# Mutating a minibinder against Flavobacterium TonB

The target is the energy transducer TonB from Flavobacterium.

Target sequence: MKRILTQSFVLVILIFMSTKSMAQENTSKDEDRPLEMKVDSIEKKPDFPGGINKFYRFVGKNFKVPEKALKYGGKVKLQFIIEKDGTLSDIKAVEDIGYGTGEEAVRVIKLSPKWIPGSNNGLPVRVLYKLPITLTPAM

Starting binder: MPYPVINDKEKKDAFVKFFKKKGIFLIIIEEEEDGTYGIVPPYTDDEEISDEEFEKLYKEFLEEYKKLKQ

Structure prediction before any mutation:
């Protein structure tokens, strides 16, 4: 009697653990993927504190354009994730003109205050933000 | 004071041309979702343009652009 009850209990645990593990893996694959501003539906888009004009002023105030970039110009494409708590992560230049320009742009974004995160149904979501920056030389 | 947001590529290209003729460096952020162009105020340690000077230049640009569209 004890041996039969013990075997049945172990079998039930193994079945439960197997089904839990499969369900967990199948449902969690895309859970933390950041939403894209253009492609995905975001009810409340993320925003810089004080609005986008404050963001542009923040960039202008902090961005020390390298001398060669002032002369030649070009395009730098930044990308970063606005996290659910408004912090910025995965800040990188995915397109750069060189001269230290992409590195300077990354440095400036790292100085950013927390953003207001995007949200759906009153819940914060992770958002991938793309920031194409064009430098237009005076000469 | 709000900085200009330009809502079409033709106007943005004309704005760039105008400031290039003035010898003024620009930083432009393109907002792909709504097709607008944000103008970053031209700050450098060596050649800063005051908000008042930039506003004057922007108003001058608008007058020149109006003539181009006639």
């Amino acid at each position: 009697m004890k041996r039969i009850l013990t075997q049945s209990f172990v079998l039930v645990i193994l079945i439960f653990m197997s089904t839990k593990s499969m369900a967990q893996e199948n449902t969690s694959k895309d859970e933390d993927r950041p939403l894209e501003m253009k492609v995905d539906s975001i009810e409340k888009k993320p925003d810089f504190p004080g609005g986008i004009n404050k963001f542009y002023r923040f960039v202008g105030k902090n961005f020390k354009v390298p001398e060669k970039a002032l002369k030649y110009g070009g395009k730098v494409k930044l990308q970063f994730i606005i996290e659910k708590d408004g912090t910025l992560s995965d800040i990188k230049a995915v397109e750069d003109i060189g001269y230290g320009t992409g590195e300077e742009a990354v440095r400036v974004i790292k100085l950013s205050p927390k953003w207001i995160p995007g949200s759906n149904n009153g819940l914060p979501v992770r958002v991938l933000y793309k920031l194409p920056i064009t430098l237009t030389p005076a000469m | 004071m709000p900085y200009p947001v330009i809502n079409d590529k033709e106007k943005k290209d004309a704005f760039v041309k105008f400031f290039k003729k003035k010898g003024i460096f620009l930083i432009i952020i393109e907002e792909e979702e709504d097709g607008t162009y944000g103008i970053v105020p031209p700050y450098t340690d060596d050649e800063e343009i005051s908000d008042e000077e930039f506003e004057k230049l922007y108003k001058e640009f608008l007058e020149e652009y109006k003539k181009l569209k006639q």

Every structure and every effect on binding described here was predicted by computation, not measured.

## The binder's outer loops

The first mutant changed Asp45 to Asn, in the loop after the binder's second strand, and was expected to be a stronger binder than the starting design. Asp45 had only grazed the target's Lys64. Asn45 rested against Lys64 and Val65 and hydrogen-bonded to the Val65 backbone. An amide can donate a hydrogen bond where a carboxylate cannot, which may explain the gain. This mutant became the reference, the best design so far and the parent of the next mutants.

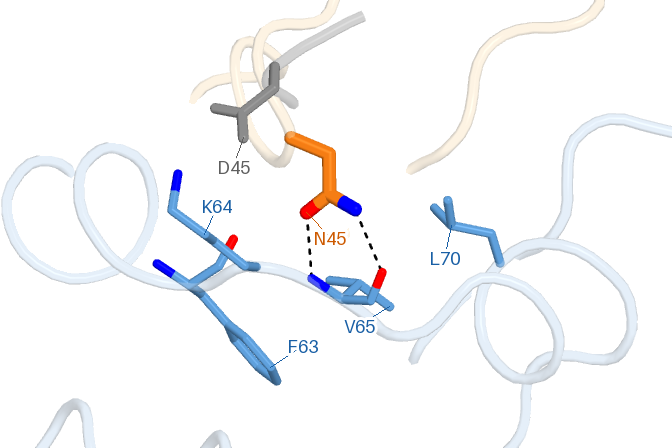
Asp45 to Asn near the target's Lys64 and Val65, with the old side chain gray, the new one orange and target residues blue. Each close-up shows one of several predicted models, with close polar atoms joined by dashes; the text counts only contacts that most of the models share.

Near the binder's N-terminus, Tyr3 to Phe was disfavored by the calculation. Tyr3 had leaned on the target's Arg57, whereas Phe3 made a backbone hydrogen bond to Asn53 instead. The binder's Met1 also lost its hydrogen bond to Arg57. The tyrosine hydroxyl may have helped hold this end of the chain in place.

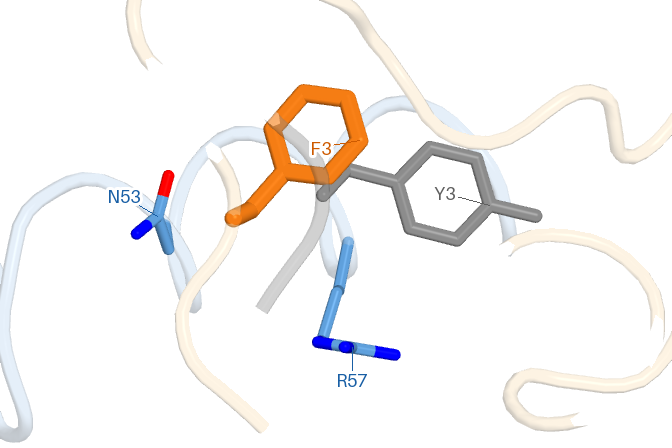
Tyr3 to Phe, with the target's Asn53 and Arg57.

## The first strand and its surroundings

Ile28 to Val, in the binder's first strand, made binding less likely by the model. Both residues formed the same backbone hydrogen bond with the target's Thr134. Contacts shifted elsewhere, including the loss of a salt bridge from the binder's Glu30 to the target's Lys75, but nothing at position 28 itself explained the result.

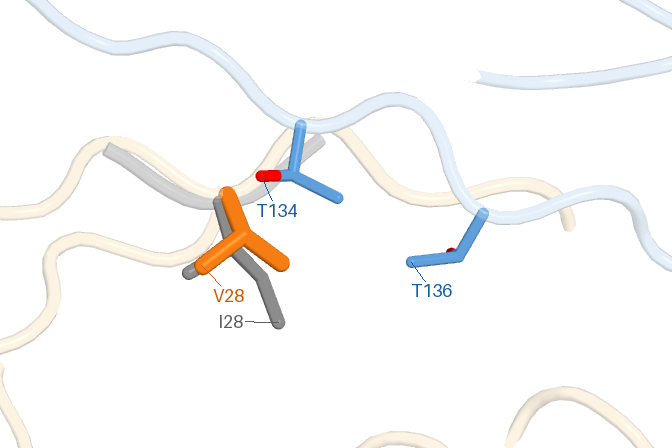
Ile28 to Val beside the target's Thr134 and Thr136.

Changing Glu31 to Val, further along that strand, gave what was expected to be a weaker binder. Glu31 had hydrogen-bonded to the target's Tyr56 and Tyr129, while Val31 only brushed Tyr56. A carboxylate is a good acceptor for tyrosine hydroxyls, and valine probably lacked both the reach and the polar atoms to replace it.

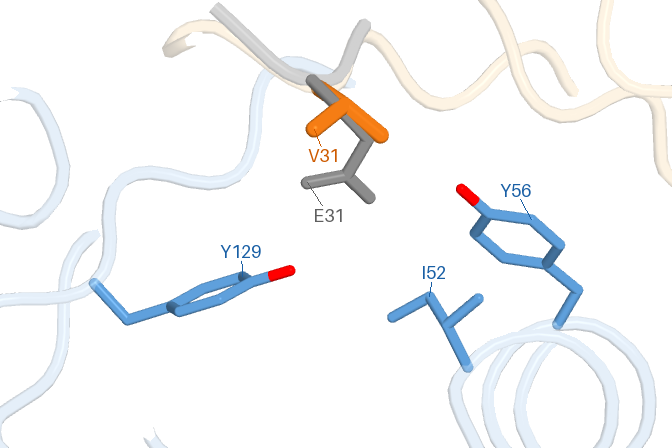
Glu31 to Val, with the target's Ile52, Tyr56 and Tyr129.

The calculation strongly disfavored Phe25 to Glu. At the start of the strand, the Phe25 ring had nestled among the target's Val65, Leu70, Leu135, Thr136 and Pro137. Glu25 reached only Leu70 and Ala138, and the binder's Ile27 lost hold of Leu135. A charged side chain was probably a poor substitute for a broad ring on this largely hydrophobic patch.

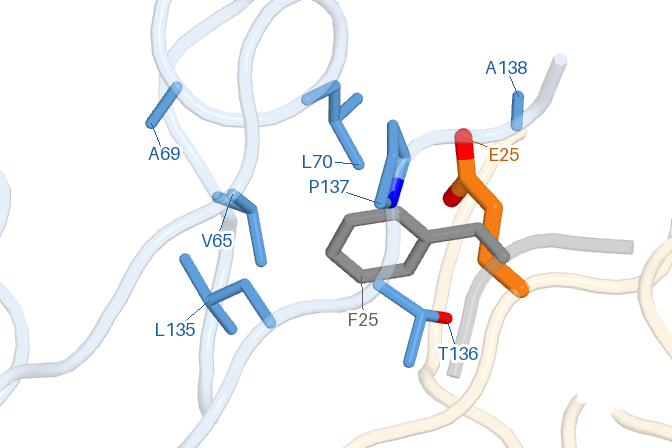
Phe25 to Glu among the target's Val65, Leu70, Leu135, Pro137 and Ala138.

A mutant combining Phe25 to Asp, Ile28 to Asn and Glu30 to Ser was far less likely to bind, by the model. It could not be placed reliably on the target, so its contacts were unknown. In the reference, Phe25 had covered the hydrophobic patch, while Ile28 and Glu30 had paired through their backbones with the target's Thr134 and Pro132. Losing the ring was a plausible cause, though the mutations were not separated.

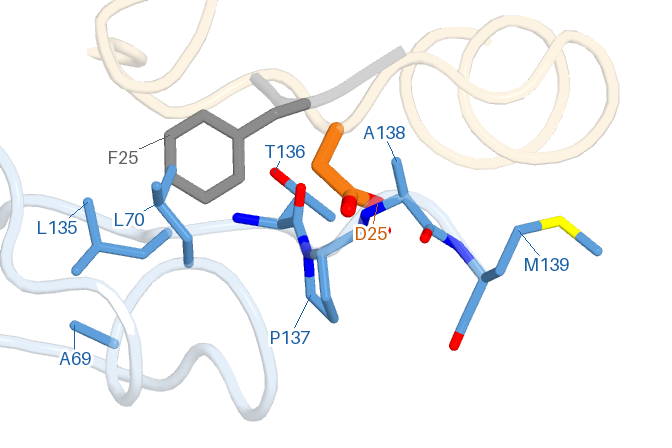
Phe25 to Asp, laid onto the reference's pose, near the target's Leu70, Leu135 and Pro137.

Phe25 to Tyr, Leu26 to Asn, Ile27 to Lys and Asn45 to Met together were expected to make a much weaker binder. Again no dependable binding mode emerged. Ile27 had sat against the target's Phe63 and Leu135, an unwelcoming place for a lysine's charge. The mutant also added polarity at positions 25 and 26 and removed the Asn45 amide, so no single mutation could be blamed.

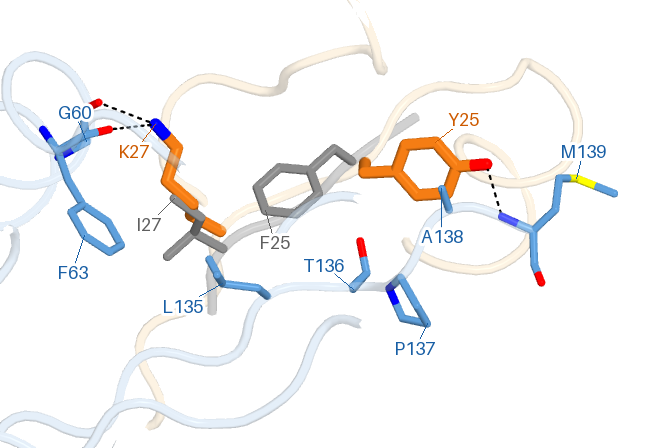
Phe25 to Tyr and Ile27 to Lys, with the target's Phe63, Leu135 and Pro137.

The combination of Gly23 to Tyr, Gly38 to Leu and Asn45 to Ile was heavily disfavored by the calculation. Its position on the target was uncertain. Gly23, just before the first strand, had lightly touched the target's Ala138 and Met139, and Gly38, in the second strand, had skimmed Tyr56. Bulky replacements may have crowded these sites or strained the fold, and isoleucine had no amide to offer the target's Val65.

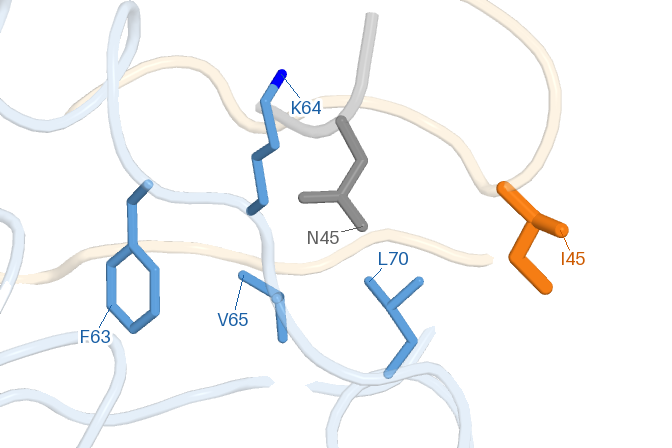
Asn45 to Ile, laid onto the reference's pose, beside the target's Lys64 and Val65.

## The N-terminus and the two strands

The next mutant carried Met1 to Glu, Ile24 to Val, Glu32 to Pro and Pro42 to Lys, and was more likely to bind, by the model. In the loop after the first strand, Glu32 had formed a salt bridge with the target's Lys77 and touched Pro132. Pro32 instead laid its nonpolar ring against Met37 and Tyr129. In the second strand, Pro42 had made no lasting contact, but Lys42 hydrogen-bonded to the backbone of the target's Gly60 and Phe63.

Glu1 kept the backbone hydrogen bond to the target's Arg57, and Val24 stayed at the fringe. Positions 32 and 42 thus seemed the likelier contributors, although neither was tested alone. All four mutations entered the reference.

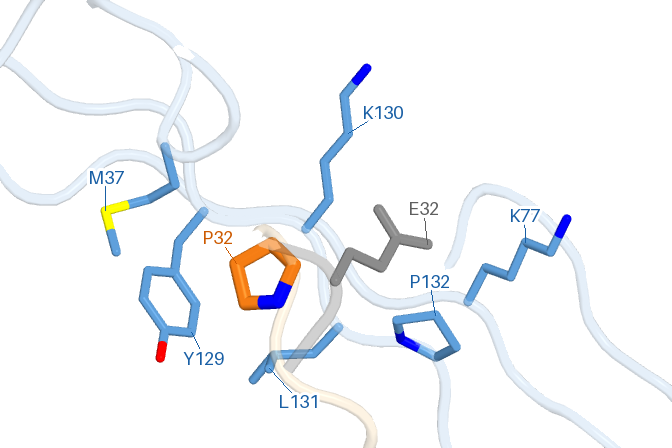
Glu32 to Pro, with the target's Met37, Lys77, Tyr129 and Pro132.

With Tyr3 to Gln, the design was expected to be a weaker binder than this new reference. Tyr3 had by now settled against the target's Tyr56 as well as Arg57, and Gln3 kept only Arg57. Since phenylalanine had also fallen short, the site seemed to prefer a ring and a hydroxyl together.

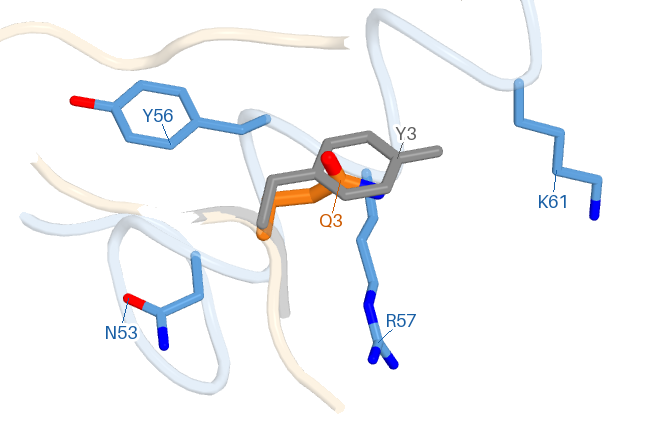
Tyr3 to Gln near the target's Tyr56 and Arg57.

The calculation disfavored a mutant with Glu1 to Ser, Ile27 to Phe, Ile28 to Gln and Glu31 to Lys. Phe27 kept the target's Phe63 and Leu135 and added Val65, and Gln28 added a hydrogen bond to Thr136. However, Ser1 lost the hydrogen bond to Arg57, and Lys31 gave up the contact with Ile52 and the hydrogen bonds to Tyr56 and Tyr129. That echoed Val31 and suggested that these losses outweighed the gains.

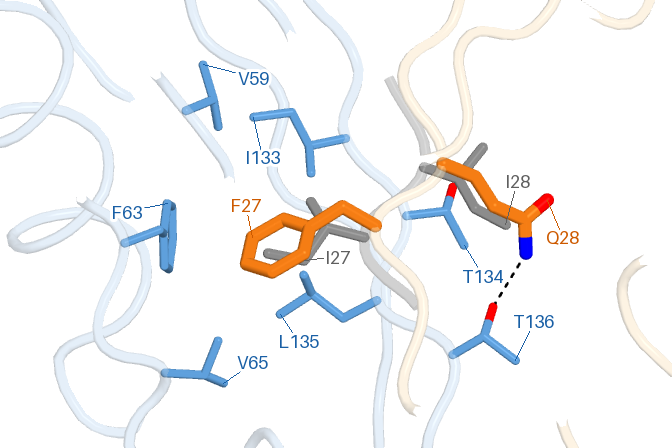
Ile27 to Phe and Ile28 to Gln, with the target's Phe63, Val65, Leu135 and Thr136.

Tyr3 to Phe, Lys20 to Glu, Ile27 to Leu and Lys42 to Ile jointly made binding much less likely by the model. Lys20, in the binder's first helix, had touched the target's Thr136 and Met139 and formed a backbone hydrogen bond with the latter. Glu20 merely grazed Thr136. Ile42 lay against Gly60 without the hydrogen bonds of lysine, and Phe3 lost the target's Tyr56. Leu27 kept its hydrophobic partners and added Ile133, so the cost probably arose among the other mutations.

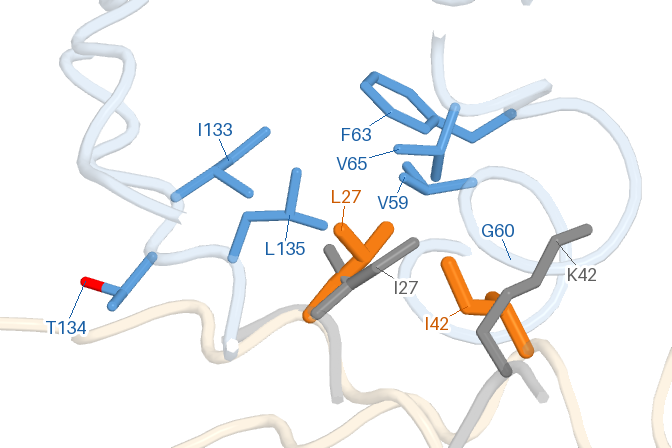
Ile27 to Leu and Lys42 to Ile, with the target's Gly60, Phe63, Ile133 and Leu135.

## The hydrophobic face and its edges

On its own, Ile27 to Val was expected to yield a weaker binder. Ile27 had bridged the target's Phe63 and Leu135, but Val27 reached only Leu135. Shorter by one carbon, valine apparently left part of this hydrophobic space unfilled.

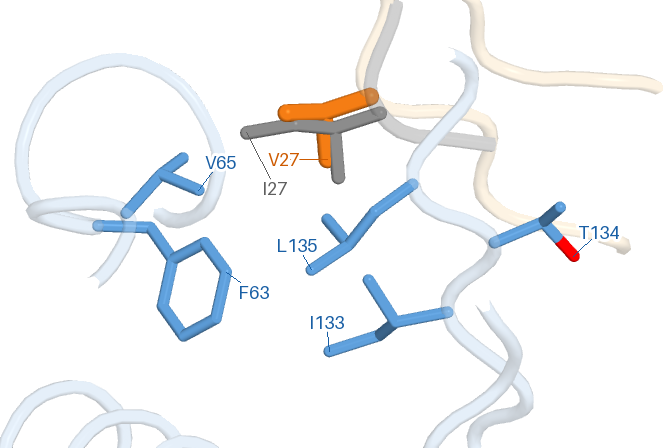
Ile27 to Val beside the target's Phe63 and Leu135.

A mutant with Glu1 to Ala, Phe25 to Ile, Leu26 to Arg and Glu33 to Asp was far less likely to bind, by the model. Ala1 kept its backbone hydrogen bond, and Arg26 gained contacts with the target's Thr136. Ile25, however, retained only Leu70 and Thr136 from the patch under Phe25, and the shorter Asp33 lost the salt bridge to the target's Lys45. The result hinted that hydrophobicity alone was not enough at position 25, though that mutation was not isolated.

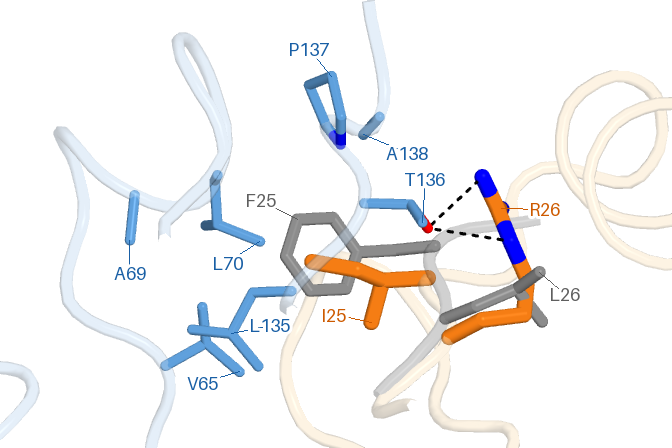
Phe25 to Ile and Leu26 to Arg, with the target's Val65, Leu70, Leu135, Thr136 and Pro137.

Val40 to Ile, in the second strand, was favored by the calculation. Val40 had rested on Tyr56 in a target helix, and Ile40 kept that contact while extending to Val59. The extra carbon probably filled a small hydrophobic gap, the reverse of shortening Ile27. The mutant became the reference.

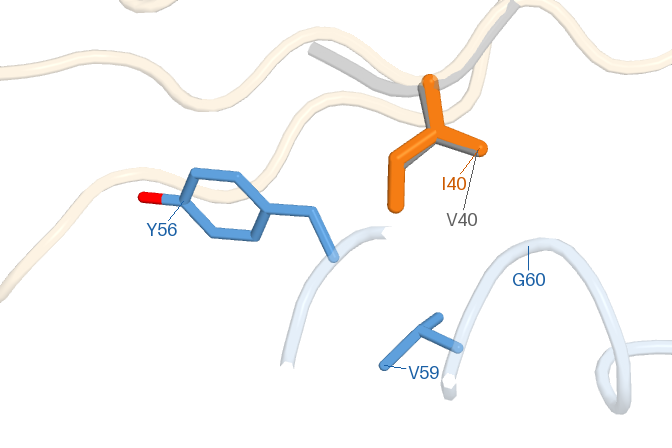
Val40 to Ile, with the target's Tyr56 and Val59.

Combining Lys20 to Val, Ile28 to Val and Glu33 to Thr produced what was expected to be a stronger binder. Val20 kept the lysine's contacts with the target's Pro137 and Met139, including the backbone hydrogen bond, and added Thr136 and Ala138. A compact nonpolar side chain may have suited that stretch. Thr33 stayed on the target's Met37 and exchanged Lys38 for Lys45.

Val28 paired with the target's Thr134 as before. It had been disfavored alone in an earlier reference, so it may have been carried by the other mutations or helped by the new context. The binder's Glu31 lost the target's Tyr56 but kept Tyr129. All three mutations were retained.

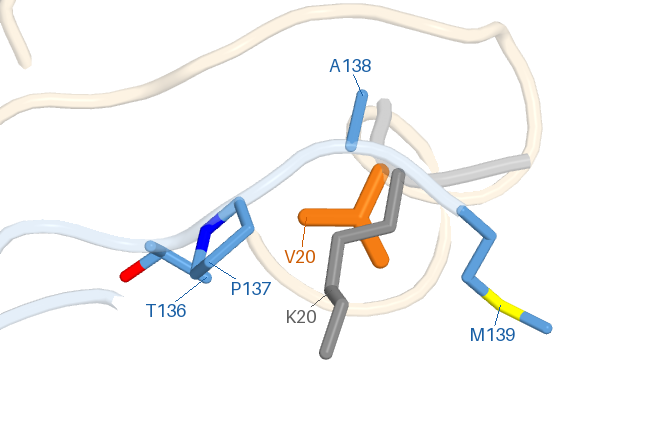
Lys20 to Val beside the target's Thr136, Pro137, Ala138 and Met139.

## The whole interface

That mutant was the best design overall, and was expected to be a much stronger binder than the starting one.

Final binder: EPYPVINDKEKKDAFVKFFVKKGVFLIVIEEPTDGTYGIIPKYTNDEEISDEEFEKLYKEFLEEYKKLKQ

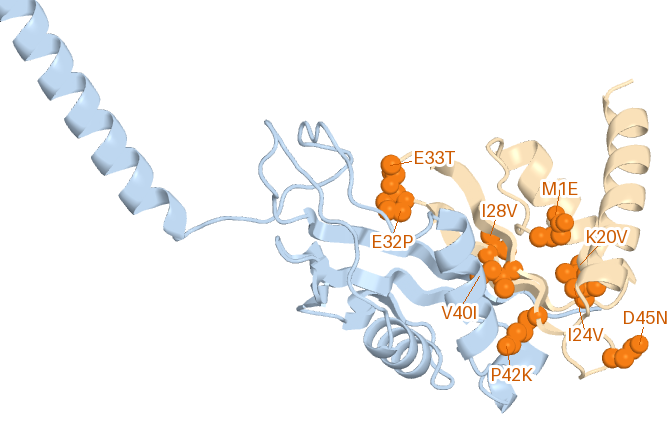
The final complex, with the target pale blue, the binder pale orange and side chains that differ from the start as orange spheres.

The predictions favored a binder strand paired with the target's strand, through backbone hydrogen bonds from binder positions 26, 28 and 30 to Thr136, Thr134 and Pro132. Around that pairing, they favored nonpolar side chains large enough to fill their sites. These were Phe25 on the target's Val65, Leu70, Leu135 and Pro137, Ile27 between Phe63 and Leu135, and Ile40 on Tyr56 and Val59. The binder's Ile29, never varied, also covered this face.

At the edges, the calculation preferred Tyr3 against the target's Tyr56 and Arg57, and Glu31 as an acceptor for Tyr129. It also preferred Asn to Asp at binder position 45, although that residue was no longer among the final contacts. Val20, Pro32, Thr33 and the hydrogen-bond donor Lys42 were favored only as parts of combinations.

The predictions argued most strongly against replacing Phe25, since every mutant that did so was heavily disfavored. They also argued against shortening Ile27, removing the Glu31 carboxylate, and taking either the ring or the hydroxyl from Tyr3.